Scientist: Which surface does this minibinder cover on the 16S rRNA (cytidine(1402)-2'-O)-methyltransferase from Microbacteriaceae?

The target sequence is: MLILAATPIGNLGDATARLRTALEEATIVAAEDTRTTQRLLQALGIENRPRLIALHDHNEKQRAAELVDLARDGDVLLLSDAGMPTVSDPGYAVVAEAVARGVDVTALPGPSAVITQ

The 85-residue starting binder is: DSEMERIVDIAVKLVDTQQYYMSDKDQIEVNNIAYDIDDLGFEYEETGDEELVKKAEEKLNKLFRVVKKIIGEKRFNKAMKRILQ

Modelled complex:
């Protein structure tokens, strides 16, 4: 399953219990910025060390196919600033690929989106 | 940009770009080293302890040796040229 979640940028108190549990249980996390993901895990005191997969523009078709293959076999947590990638975000290609291939996509409920960075 | 920030950045970029040439077991090993480096970076931000920079350099050198063994010297050197641009 592909699981979408918002990154709590600016205020760690906005991290929901569901996001914390998802990070504590995740084996695979995809994010545009894996360094920010490592910092989030540390700041939340999470000892889990999921495999981090970087999303960027240059290989996004191949990345999307690989992540959807992994999401078919298990759970993949996709982190984005808004919790849902926009068309211009590399994460959008992953969501579109999952929908096209019939892989389940769900979103974690989150706090109000943090728009500023 | 501090020397610690540079060390963490190099480690993350090396793992992010090269993990696709690695087995699942090798990816776990290199990710753990990168996590160790990031943990030293967070502690350095809190303490300013320059010994943590030395520890991070030692971990980065270990990461270089492990990645070079997995992907080979030719691919490793090419990856480092791109990272250090």

Colleague: It covers an arginine-rich patch: a helical stretch from Thr34 to Gln42, a loop and strand from Arg49 to Ala54, and the area around Arg63. Every structure and binding effect here is a computed estimate, not a measurement.

Scientist: How would the binder swap N32Y change the interaction?

Colleague: It would weaken it, by prediction. The binder's Asn32 hydrogen-bonds through its backbone to target Arg49. Tyrosine has the same backbone, but the variant cannot be placed reliably, so the cause is unclear.

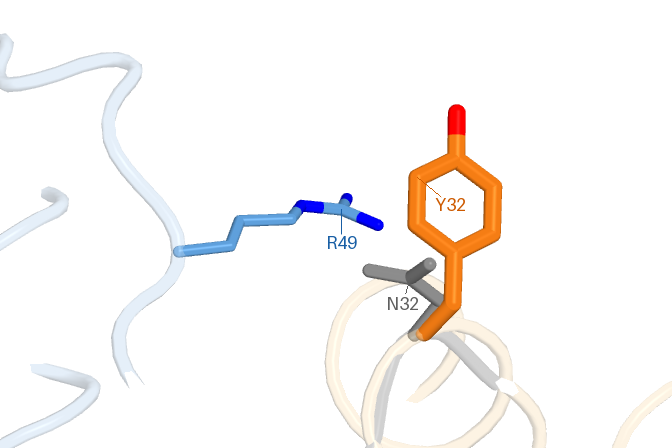
N32Y overlaid on the earlier pose near target Arg49, with the old side chain gray, the new one orange and target residues blue. Dashes in these pictures mark polar contacts in a single prediction; the discussion ignores those that don't recur across predictions.

Scientist: Does D16Y raise, lower or preserve binding?

Colleague: It lowers predicted binding. The binder's Asp16, in its first helix, hydrogen-bonds to target Thr34 and rests against Thr34 and Ala54. Tyrosine leaves the docking uncertain, perhaps because a bulky ring cannot reproduce that polar fit.

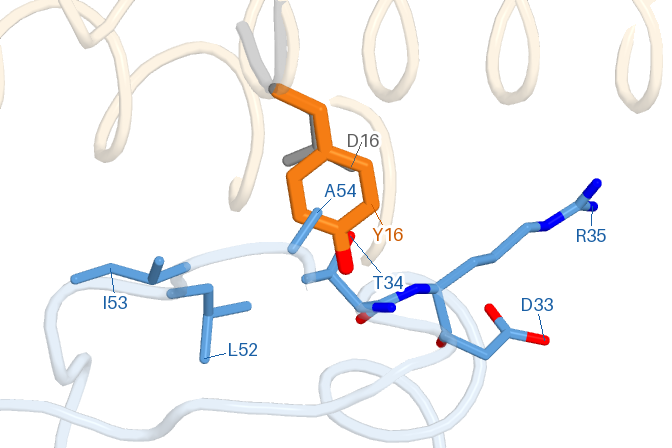
D16Y overlaid on the earlier pose near target Thr34, Arg35 and Ala54.

Scientist: With Y35D, would the binder hold on more firmly?

Colleague: No, less firmly in the model. Tyr35, in the binder's second helix, lies against target Gln38, Leu41, Arg49 and Leu52 and hydrogen-bonds to the Pro50 backbone. Aspartate gives no dependable placement, probably lacking the ring's reach and broad surface.

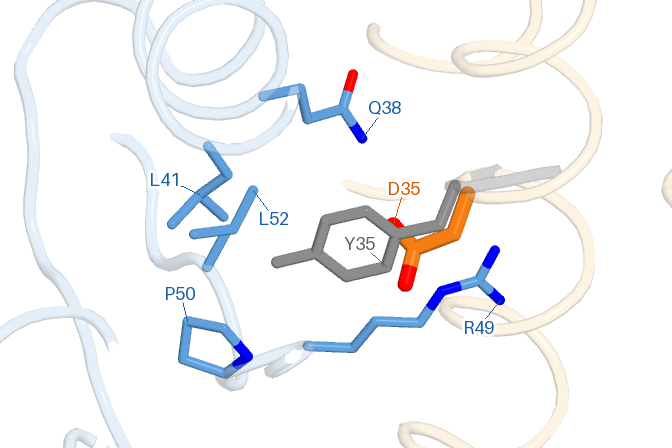
Y35D overlaid on the earlier pose near target Leu41, Pro50 and Leu52.

Scientist: What would D16T do to the interaction?

Colleague: It is expected to weaken it, and the binder's position becomes doubtful. Since small threonine and large tyrosine both fall short, aspartate's particular geometry or charge probably matters beside target Thr34.

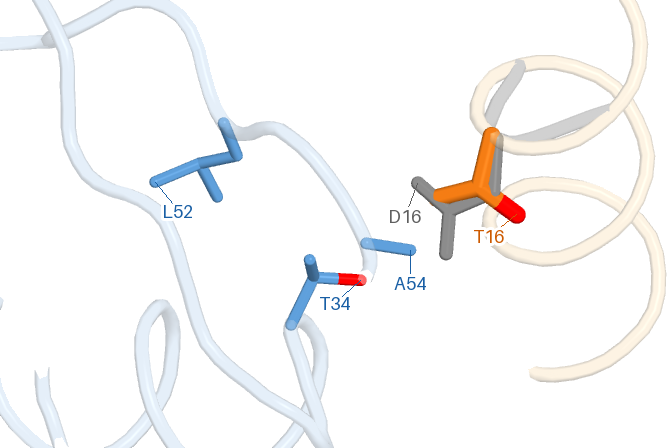
D16T overlaid on the earlier pose near target Thr34, Leu52 and Ala54.

Scientist: Is binding raised, lowered or preserved by D36Y?

Colleague: Lowered, as modelled. The binder's Asp36, in the second helix, forms a salt bridge with target Arg49. Neutral tyrosine cannot supply that charge pairing, which may be why no convincing complex emerges.

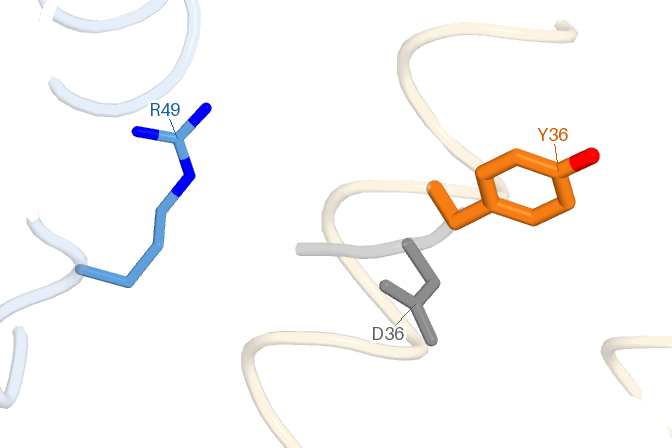
D36Y beside target Arg49.

Scientist: Would A34N give a firmer hold?

Colleague: Yes, a firmer one is predicted, and this variant becomes the current lead. At this second-helix position, alanine and asparagine both just graze target Gln38, so the contacts don't explain the gain.

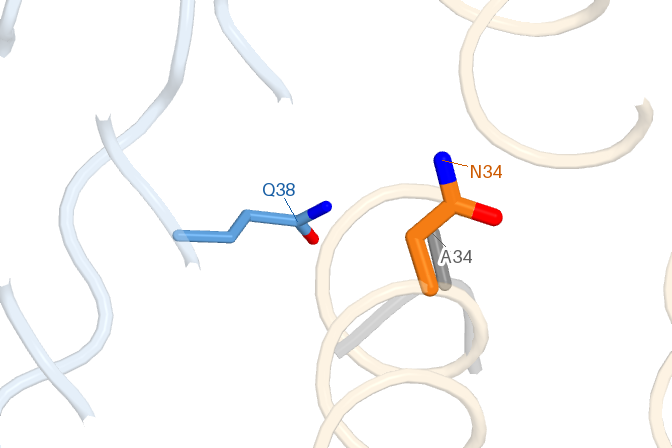
A34N beside target Gln38.

Scientist: How would adding V12Q to the current lead affect the interaction?

Colleague: It would weaken it greatly, the prediction says. The binder's Val12, in the first helix, nestles against target Arg35, while glutamine leaves the arrangement unresolved. A compact, nonpolar side chain presumably suits arginine's hydrocarbon stem better.

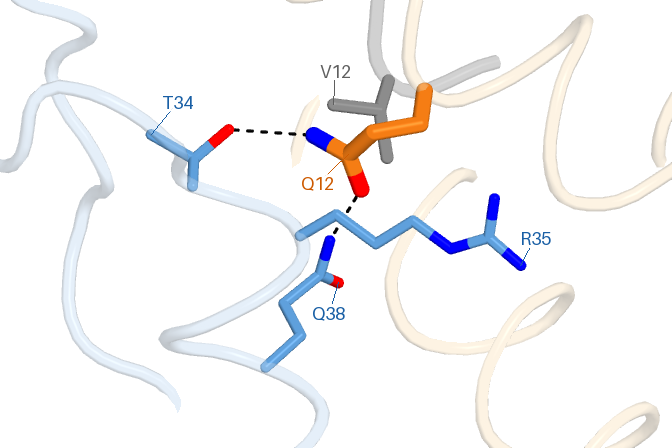
V12Q near target Thr34, Arg35 and Gln38.

Scientist: Does D9P raise binding, lower it or leave it alone?

Colleague: It lowers computed binding. The salt bridge from binder Asp9 to target Arg35 gives way to simple packing. Proline also lacks a backbone amide hydrogen and may distort the first helix.

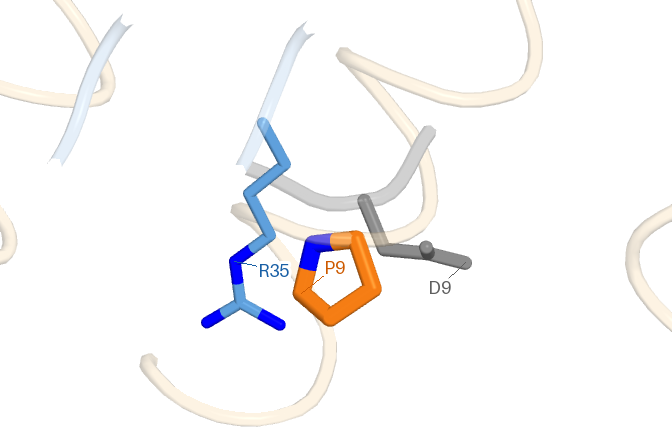
D9P beside target Arg35.

Scientist: Would the grip be firmer with Y35Q?

Colleague: No, the predicted grip is far weaker. Tyrosine's packing around target Leu41 and Leu52 is replaced by an uncertain placement. Glutamine can donate a hydrogen bond, so together with Y35D this suggests the aromatic surface matters.

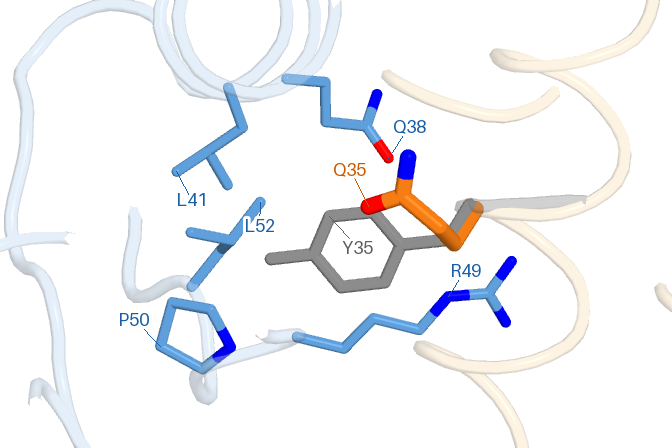
Y35Q overlaid on the earlier pose near target Leu41, Pro50 and Leu52.

Scientist: How would D38A change the interaction?

Colleague: It would greatly strengthen it in the model, and it joins A34N in the current lead. Both side chains sit against target Gln38, but contacts shift elsewhere. Binder Gln27 and Phe42 gain packing against target Arg51 and Gln38 respectively, and binder Asn31 hydrogen-bonds to the target's Arg49 backbone. Binder Asp9 and Val12 let go of target Arg35, and binder Gln19 leaves target Ile53. Small, helix-friendly alanine may let the second helix settle without burying a charge.

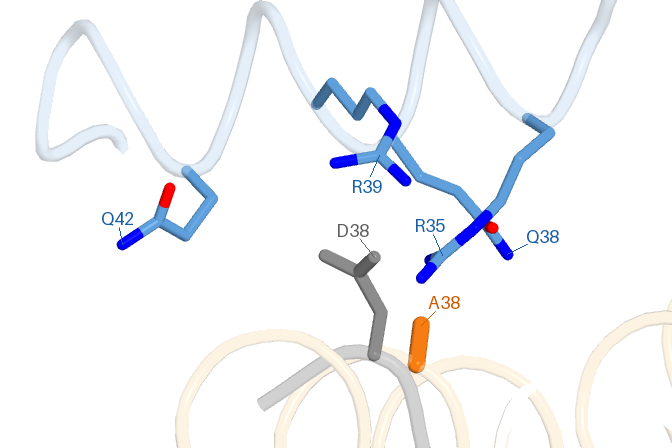
D38A near target Arg35, Gln38, Arg39 and Gln42.

Scientist: Does Y20E raise, lower or preserve binding?

Colleague: It preserves predicted binding, so the current lead stays. In the binder's loop, Tyr20 hydrogen-bonds to target Arg63 and leans on Arg63 and Glu66; glutamate bonds to target Asn59 instead. Binder Gln19 gains a hydrogen bond to the target's Ala54 backbone, and binder Asp24 a salt bridge to target Arg51, while binder Asn31 loses its bond to target Arg49. These changes may cancel out.

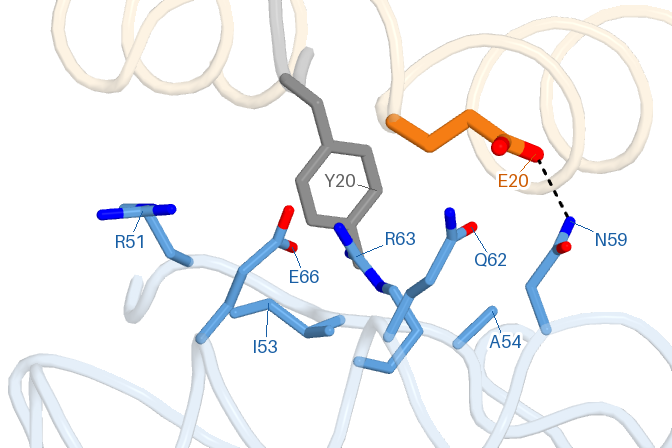
Y20E near target Asn59, Arg63 and Glu66.

Scientist: With Y35W, would the binder hold on more firmly?

Colleague: Yes, more firmly by prediction, and the swap enters the current lead. Tryptophan keeps the packing against target Leu41, Arg49, Pro50 and Leu52 and the Pro50 backbone bond. It also reaches target Gln38, which tyrosine no longer does at this step. Its larger ring system probably covers the patch better while still donating a hydrogen bond. Binder Glu5 gains a salt bridge to target Arg39, and binder Asp24 and Asn31 engage target Arg51, although binder Asn31, Asn32 and Asp36 lose their bonds to target Arg49.

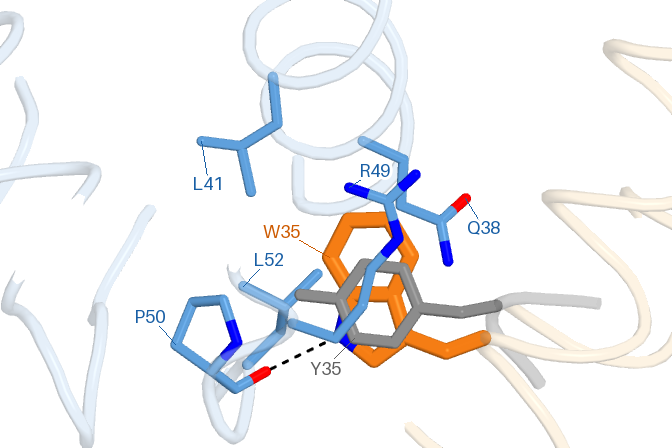
Y35W among target Gln38, Leu41, Arg49, Pro50 and Leu52.

Scientist: What would Y20N do to the interaction?

Colleague: It likely wouldn't change it, as modelled. In the current lead, Tyr20 hydrogen-bonds to target His56 and lies against target Arg63. Asparagine hydrogen-bonds to that arginine instead, and binder Gln19 gains a bond to the target's Ala54 backbone, perhaps compensating for the missing ring.

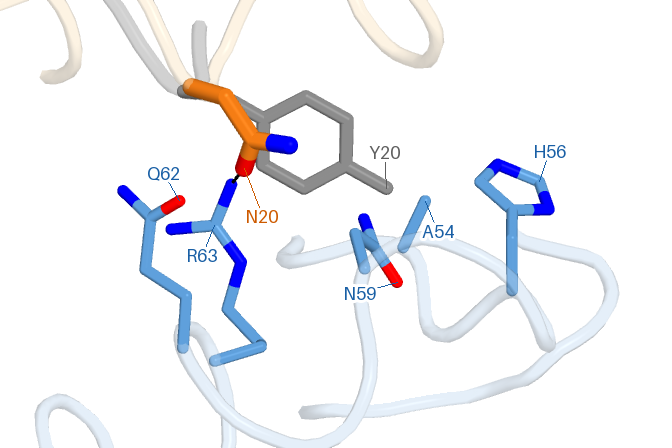
Y20N near target Ala54, His56 and Arg63.

Scientist: Is binding raised, lowered or preserved by Y20I?

Colleague: Preserved, according to the prediction. Isoleucine trades tyrosine's contacts for packing against target Asn59 and Gln62. This loop position seems to find partners for quite different side chains, and tyrosine stays.

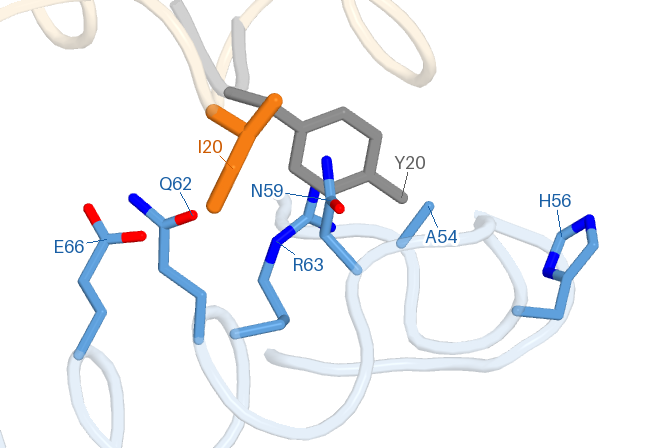
Y20I near target His56, Asn59, Gln62 and Arg63.

Scientist: Would E5Y make the hold firmer?

Colleague: No, the expected hold is about the same, and the swap is not kept. Glu5, in the binder's first helix, pairs with target Arg39, whereas tyrosine finds no lasting partner. That salt bridge appears dispensable, possibly because binder Glu45 pairs with the same arginine.

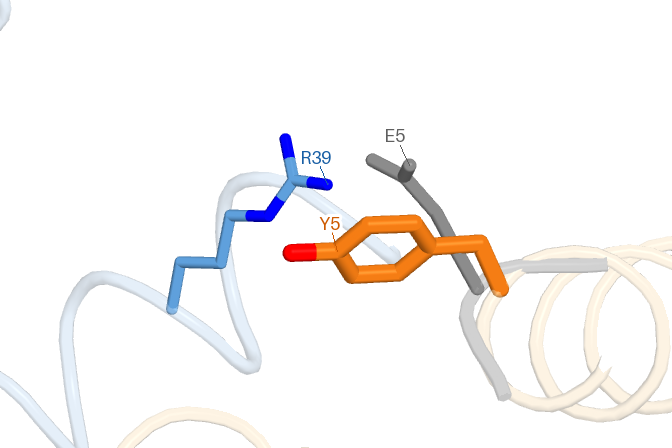
E5Y beside target Arg39.

Scientist: How would D24E change the interaction?

Colleague: The model suggests it wouldn't, so the current lead stands. At this second-helix position, either acid forms a salt bridge with target Arg51, which apparently tolerates the extra length.

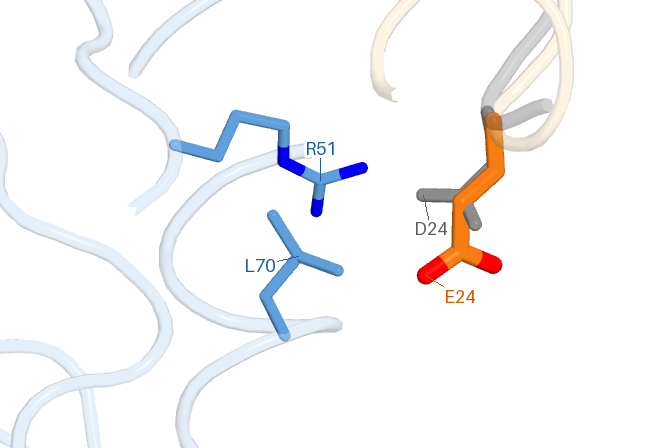
D24E near target Arg51 and Leu70.

Scientist: Which variant ranks highest overall?

Colleague: The one carrying A34N/D38A/Y35W. It is predicted to bind far better than the start, with a confidently modelled interface.

Its sequence is: DSEMERIVDIAVKLVDTQQYYMSDKDQIEVNNINWDIADLGFEYEETGDEELVKKAEEKLNKLFRVVKKIIGEKRFNKAMKRILQ

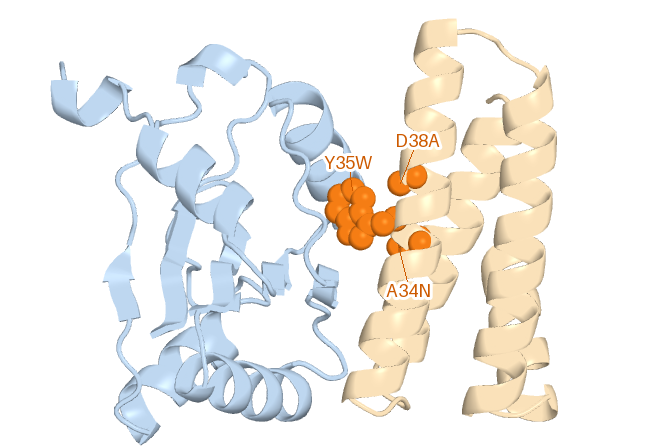
The whole final complex, with the target pale blue, the binder pale orange and the A34N/D38A/Y35W side chains as orange spheres.

Scientist: What does this target want from a binder?

Colleague: The predictions favor a large aromatic hydrogen-bond donor at binder position 35, covering target Leu41 and Leu52 and reaching the Pro50 backbone. Nearby on the binder, they favor small, uncharged alanine at 38 and, for unclear reasons, asparagine at 34. The first helix does best with nonpolar Val12 against target Arg35 and Asp16 against target Thr34.

Around that core, binder Asp24, Asp39 and Glu45 pair with target Arg51, Arg49 and Arg39 respectively, though no swap tests removing those charges. Binder positions 5 and 20 tolerate the alternatives tried, and 24 accepts either acid. The predictions disfavor aspartate or glutamine at binder position 35, glutamine at 12, tyrosine or threonine at 16, proline at 9 and, at least in the starting design, tyrosine at 32 or 36.